# Fitting a nanobody to molybdopterin synthase

A tyrosine sits on a helix of the Escherichia coli molybdopterin synthase catalytic subunit, in a greasy patch bordered by charged side chains. That patch is part of the site our nanobody addresses. Every structure and binding outcome here is a computer prediction, and none is measured.

Target sequence: AETKIVVGPQPFSVGEEYPWLAERDEDGAVVTFTGKVRNHNLGDSVNALTLEHYPGMTEKALAEIVDEARNRWPLGRVTVIHRIGELWPGDEIVFVGVTSAHRSSAFEAGQFIMDYLKTRAPFWKREATPEGDRWVEARESDQQAAKRW

Starting nanobody: EVQLVESGGGLVQPGGSLRLSCAASRFTFSKFDMYWVRQAPGKGLEWVSEIDADRGETKYPDSVKGRFTISRDNAKNTLYLQMNSLRPEDTAVYYCAALRIIRDGPRFEIFIYRGQGTLVTVSS

The two are predicted to dock like this:
Amino acid sequence: AETKIVVGPQPFSVGEEYPWLAERDEDGAVVTFTGKVRNHNLGDSVNALTLEHYPGMTEKALAEIVDEARNRWPLGRVTVIHRIGELWPGDEIVFVGVTSAHRSSAFEAGQFIMDYLKTRAPFWKREATPEGDRWVEARESDQQAAKRW
Amino acid sequence: EVQLVESGGGLVQPGGSLRLSCAASRFTFSKFDMYWVRQAPGKGLEWVSEIDADRGETKYPDSVKGRFTISRDNAKNTLYLQMNSLRPEDTAVYYCAALRIIRDGPRFEIFIYRGQGTLVTVSS
């Protein structure tokens, strides 16, 4: 089985990522998820989201999440791409692609990977304050979603 | 509550040395892979070093290999970074971080902890 993991600032193209996922005849299901930076109410201002990660550590954590998904479900190909750096509302920020012979396995593994990615991979939001920038942690609701697994 | 507290930063001239420490508490330090990362002014985080829990295997990027040495003292719950032959481009806030992954039957847990950092300035 083959896994692709990319963490970096570069935009990605779902259309360019899909053919590799769909290539195997053994895989009857391809599930993809794309997360985007949400466009909140813009009456006041439009703010960029800045993400950082601990290089090396992030990629290892993501690889372990995918390995655990492979332990739980029979998967073909898996792609995880997460952007970092300055991101604006509407930007595609995360892509997860999962294949399997079985559609339930592909859906469940995709959800598992996303739930753990949001709470366990070491991404930080950088917020501007009057005293300077600071880093903030994942929200508690995301932590509860991951615990169901 | 879990804490990682870095210390040992300061001002040093090019070519000098510093030893950073990271004191860990309220988690099982010996079970965690430990990391040093740094953030230079206006830049993103950069991986600097790693030491595994299992075998104590160390890893470095080319930018610091031969100059920096990571080590750990499990009895004192302390991580170290010896930095020699310091250069102006080593100026950064240095953070320690910890990672543990547990696979035990159906149990799957990832624990990640990070410190608040210590400033190292390399300047004449």
């Amino acid at each position: 089985a083959e896994t692709k993991i990319v963490v970096g600032p570069q935009p990605f193209s779902v259309g360019e990522e899909y053919p590799w996922l769909a290539e195997r005849d053994e895989d009857g299901a391809v599930v993809t998820f794309t997360g985007k930076v949400r466009n909140h109410n813009l009456g006041d201002s439009v703010n960029a989201l800045t993400l950082e990660h601990y290089p090396g550590m992030t990629e290892k954590a993501l690889a372990e999440i995918v390995d655990e998904a492979r332990n739980r479900w029979p998967l073909g190909r898996v792609t995880v791409i997460h952007r970092i750096g300055e991101l604006w509302p509407g930007d595609e920020i995360v892509f997860v692609g999962v294949t399997s012979a079985h559609r339930s396995s592909a859906f469940e593994a995709g959800q598992f990977i996303m739930d753990y990615l949001k709470t366990r991979a070491p991404f930080w939001k950088r917020e501007a304050t009057p005293e300077g920038d600071r880093w903030v942690e994942a929200r508690e609701s995301d932590q509860q979603a991951a615990k169901r697994w | 509550e879990v804490q990682l507290v870095e210390s040992g930063g300061g001002l040093v001239q090019p070519g000098g040395s510093l030893r950073l420490s990271c004191a860990a508490s309220r988690f099982t330090f010996s079970k965690f892979d430990m990391y040093w990362v740094r953030q230079a002014p206006g830049k993103g985080l950069e991986w600097v070093s790693e030491i595994d829990a299992d075998r104590g295997e160390t890893k470095y990027p080319d930018s610091v290999k031969g100059r920096f040495t990571i080590s750990r003292d499990n009895a004192k719950n302390t991580l170290y970074l010896q930095m020699n032959s310091l250069r102006p481009e080593d100026t950064a806030v240095y953070y320690c971080a910890a990672l543990r992954i547990i696979r035990d039957g159906p149990r799957f847990e990832i624990f990640i902890y990070r410190g608040q950092g210590t400033l190292v300035t390399v300047s004449s």

Numbering runs sequentially along each chain, without an antibody scheme. The tyrosine is the target's Y116, and the binder's CDR3 loop meets it with F108. Elsewhere, the binder's framework covers target Y54, and its D33 and E50 pair with target K60. All mutations are in the binder.

## I101F and F108W

Q: What happens with I to F at position 101 and F to W at position 108?

A: The pair is predicted to diminish binding, so the starting design stays. In CDR3, F101 reaches beyond target E64 to K60 and A61, while W108 trades a backbone hydrogen bond to target Y116 for a bond to E64. Binder R103 and P106 each lose a hydrogen bond, which may outweigh the added packing.

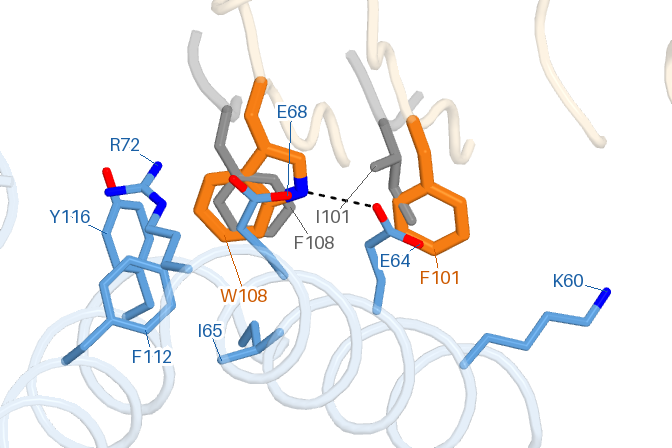
F108W and I101F near target E64 and Y116, with old side chains gray, new ones orange and target residues blue. Here and below, any dashes link polar atoms that lie close in one sampled model; the text counts only contacts that most of the models share.

## Y35K, F108N and I110Q

Q: How about Y to K at position 35, F to N at 108 and I to Q at 110?

A: This mutant is far less likely to bind, by the model, and is dropped. The original side chains cover target M57, I65, F112 and Y116. With polar replacements the binder has no reliable placement, plausibly because that hydrophobic cover is gone.

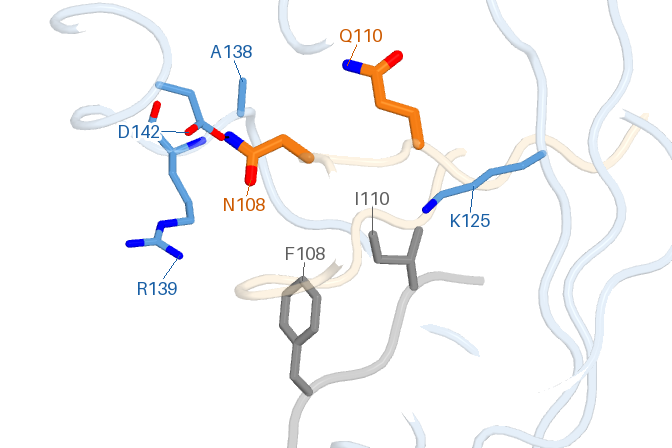
F108N and I110Q, with the old binder laid onto the new pose, near target K125, A138, R139 and D142.

## F108W and I112F

Q: What if F to W at position 108 comes with I to F at position 112?

A: Predicted binding is about unchanged, and the starting design remains. Binder F112 adds target Y54 to its contacts with M57 and P122, but binder R103 and P106 again lose hydrogen bonds. Gains and losses may cancel.

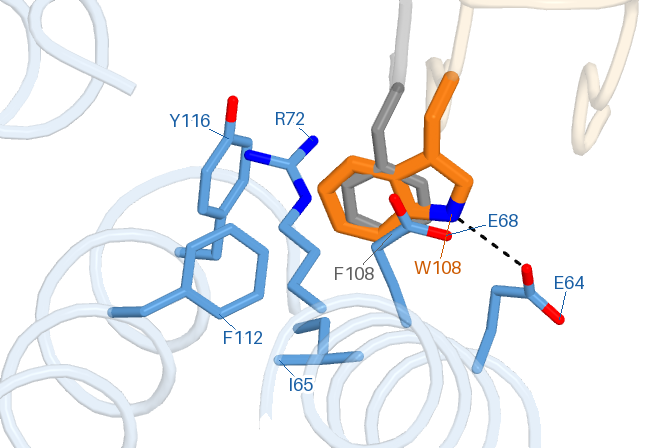
F108W among target E64, I65, E68, F112 and Y116.

## P106K

Q: What does P to K at position 106 do?

A: It is predicted to boost binding, giving a new best design so far. Either residue bonds through its backbone to target R72, so the contacts don't explain the gain. Removing proline's ring might let CDR3 settle more comfortably.

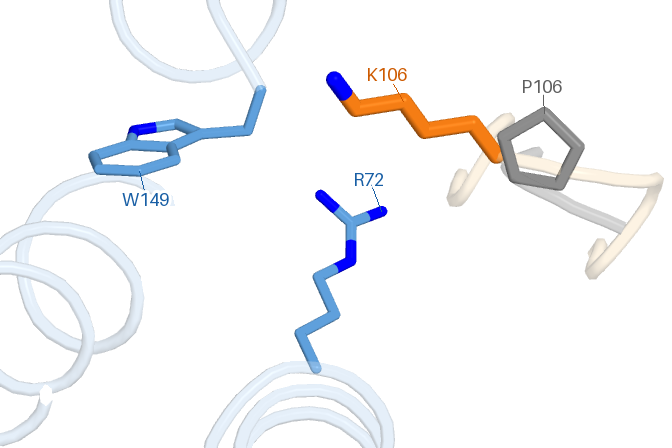
P106K beside target R72 and W149.

## I101F, F108W and I112F

Q: With K106 in place, what comes of I to F at position 101, F to W at 108 and I to F at 112?

A: The trio is favored by the calculation and carried forward. F101 spreads across target K60, A61 and E64, W108 hydrogen-bonds to E64, and binder F112 reaches target Y54. Several polar links disappear, including binder D33's salt bridge. Since the earlier aromatic pairs brought no gain, the benefit may need all three rings, K106, or both.

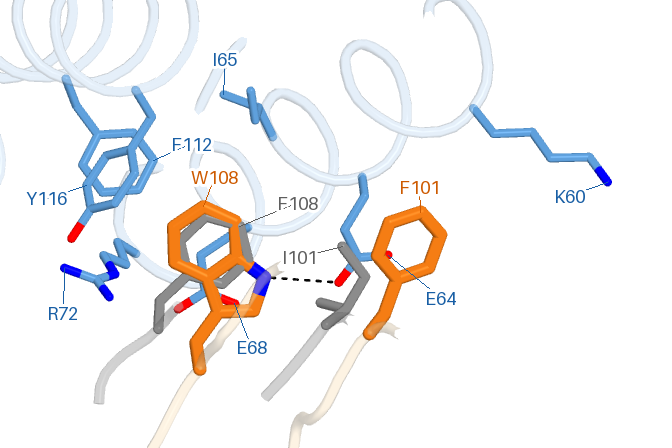
F108W and I101F against target K60, E64, I65 and Y116.

## M34L, R107K and F111L

Q: How do M to L at position 34, R to K at 107 and F to L at 111 fare?

A: The calculation sees little difference, and they are not kept. None of these loop positions holds a steady contact with the target, before or after.

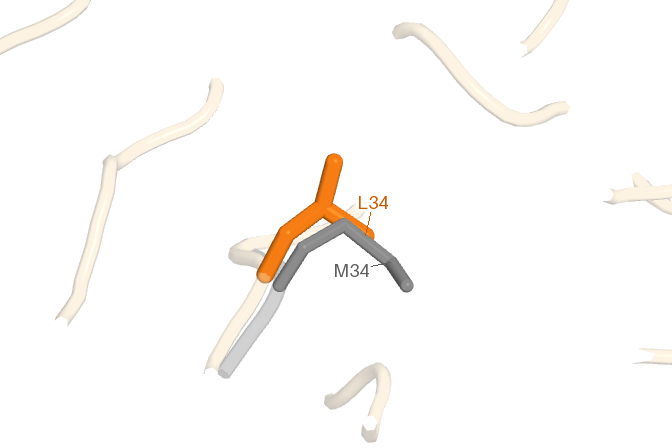
M34L, with no target residue close enough to draw.

## K31E, D54K and F111L

Q: What about K to E at position 31, D to K at 54 and F to L at 111?

A: Modelled binding stays level, so the best design so far stands. The charge reversals in CDR1 and CDR2 are chemically drastic, but neither they nor L111 have a steady partner on the target.

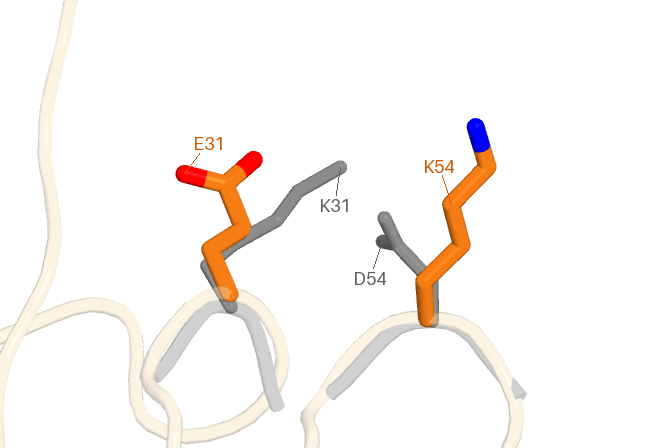
K31E and D54K, with no target residue near enough to show.

## W108F and F112N

Q: What follows from W to F at position 108 and F to N at position 112?

A: The mutant is strongly disfavored by the calculation and set aside. F108 regains its backbone bond to target Y116 but loses E64. N112 bonds to the backbone of target R120 while giving up Y54 and M57. A small polar group probably suits that greasy surface poorly, though the two mutations are not separated here.

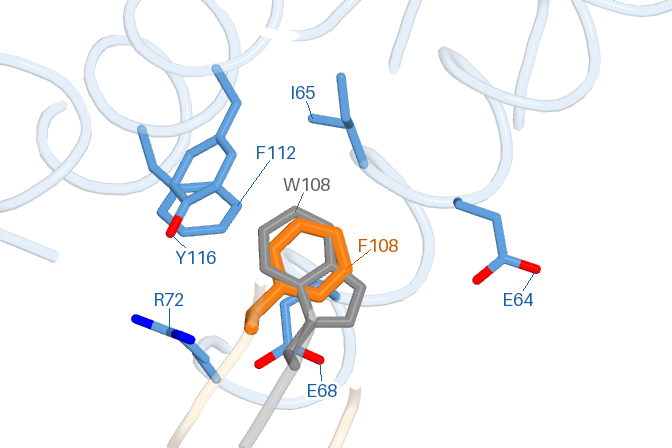
W108F facing target E64, I65, E68, F112 and Y116.

## A53G and E109D

Q: What is the effect of A to G at position 53 and E to D at position 109?

A: This mutant is more likely to bind, by the model, and becomes the best design so far. Where E109 had no steady partner, the shorter D109 forms a salt bridge with target R120, and neighboring I110 gains target A61. The bridge is a plausible cause, although G53 in CDR2 could contribute without touching the target.

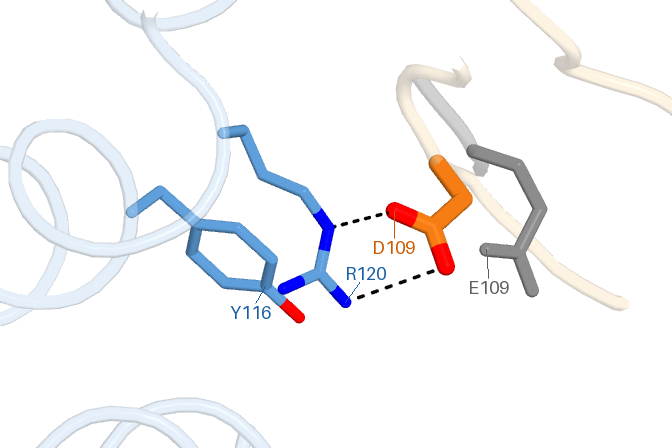
E109D beside target Y116 and R120.

## Y35A

Q: How does the design respond to Y to A at position 35?

A: The mutation is predicted to diminish binding, so Y35 stays. Alanine in this CDR1 position still touches target M57 but cannot hydrogen-bond to K60. Binder D33 regains its bridge to K60, apparently without making up for tyrosine's ring and hydroxyl.

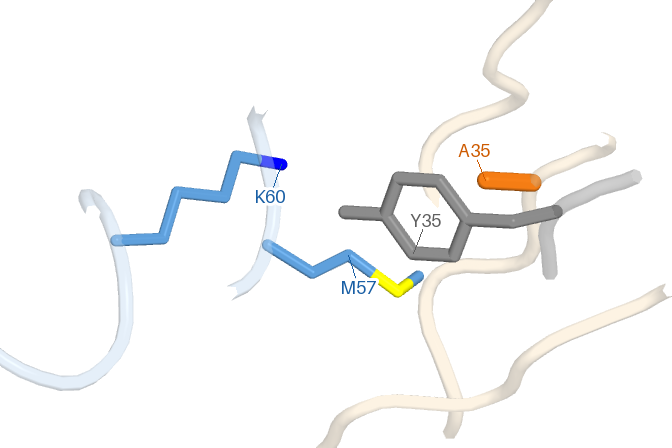
Y35A next to target M57 and K60.

## F101I, W108F and F112H

Q: What happens with F to I at position 101, W to F at 108 and F to H at 112?

A: The calculation disfavors the set, and it is dropped. I101 lets go of target K60 and A61, and F108 lacks the hydrogen bond to E64. H112 leaves target Y54 and M57 for A121 and the R120 backbone. Any of these losses could contribute.

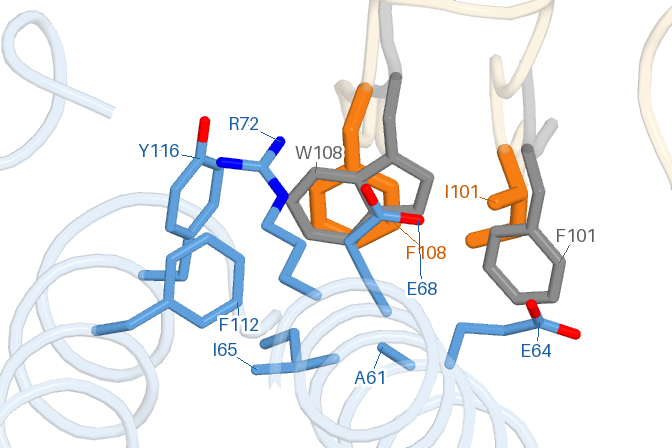
W108F and F101I near target A61, E64, I65 and Y116.

## F101I and R107K

Q: And F to I at position 101 with R to K at position 107?

A: Predicted binding barely moves, and neither is adopted. I101 loses target A61 but holds K60 and E64, while position 107 still has no steady contact. The ring at 101 therefore looks dispensable in this setting.

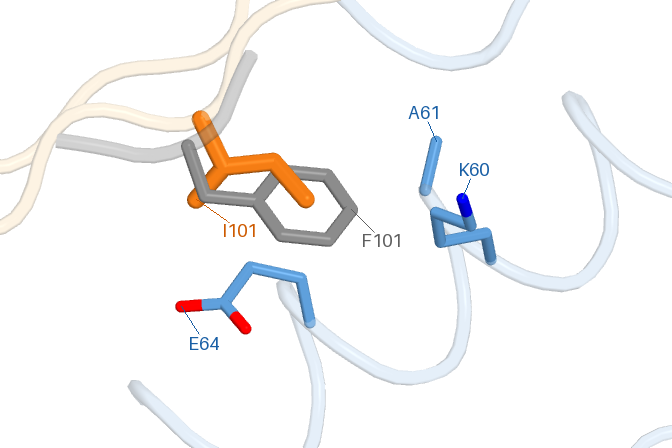
F101I against target K60, A61 and E64.

## W108E

Q: What does W to E at position 108 do?

A: It is predicted to diminish binding sharply, so W108 stays. Tryptophan lies against target I65, F112 and Y116, whereas the mutant finds no dependable pose. Glutamate likely both strips away that packing and repels target E64 and E68.

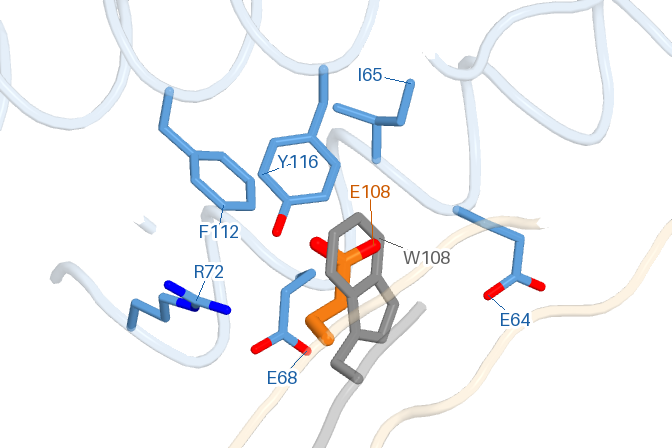
W108E with target E64, I65, E68, F112 and Y116.

## W108F and D109E

Q: How about W to F at position 108 and D to E at position 109?

A: The mutant is less likely to bind, by the model, and is not kept. F108 touches the same target residues but cannot donate tryptophan's hydrogen bond to E64, and E109 loses the bridge to target R120. Binder I110 also sheds contacts, so no single cause stands out.

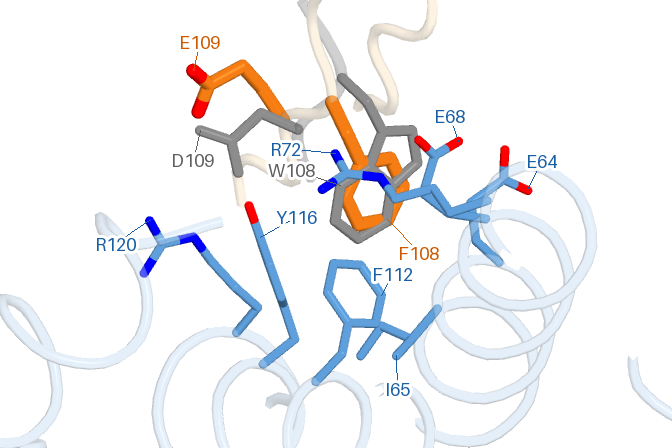
W108F and D109E near target E64, Y116 and R120.

## L99I, W108E and F112M

Q: What comes of L to I at position 99, W to E at 108 and F to M at 112?

A: The combination is heavily disfavored by the calculation and discarded. The old side chains cover target residues including Y54, M57, K60 and Y116, while the new ones cannot be placed with confidence. E108 alone has a similar effect, so this says little about the other two.

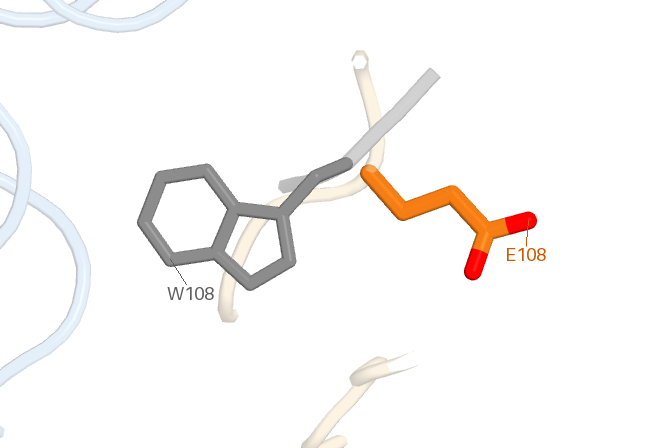
W108E, with the old binder laid onto the new pose and no target residue close enough to draw.

## What this target wants

The best design overall carries A53G, I101F, P106K, F108W, E109D and I112F. It is predicted to bind far better than the start, with a confidently modelled interface.

Final sequence: EVQLVESGGGLVQPGGSLRLSCAASRFTFSKFDMYWVRQAPGKGLEWVSEIDGDRGETKYPDSVKGRFTISRDNAKNTLYLQMNSLRPEDTAVYYCAALRFIRDGKRWDIFFYRGQGTLVTVSS

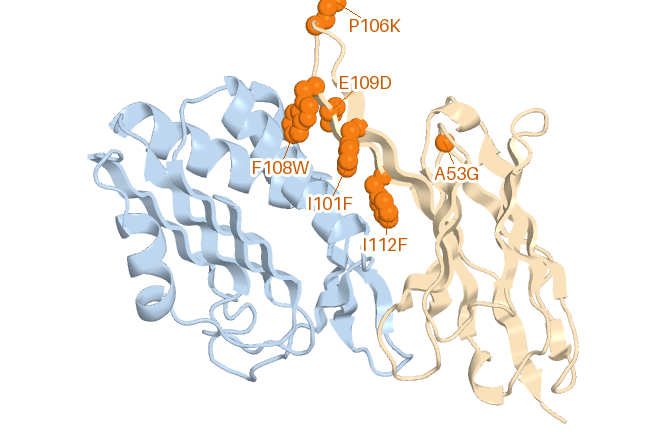
The final complex, with the target pale blue, the binder pale orange and side chains that differ from the start as orange spheres.

The predictions favor a large aromatic at binder position 108, against target I65, F112 and Y116. In the final setting that is tryptophan, which also bonds to target E64. They favor a hydrophobic side chain at binder 112 over target Y54, M57 and P122, and tyrosine at 35 between target M57 and K60. Binder L99, I110 and either F or I at 101 complete the greasy face, and lysine is preferred to proline at 106.

Around that face, the favored design pairs charges: binder D109 with target R120, binder E50 with target K60, and binder R103 with target E64 and E68.

The calculations argue against an acid at 108, alanine at 35, and combinations that put polar side chains on the hydrophobic patches. They also favor testing mutations together, since changes that bring no predicted gain in one setting can be part of a better design in another.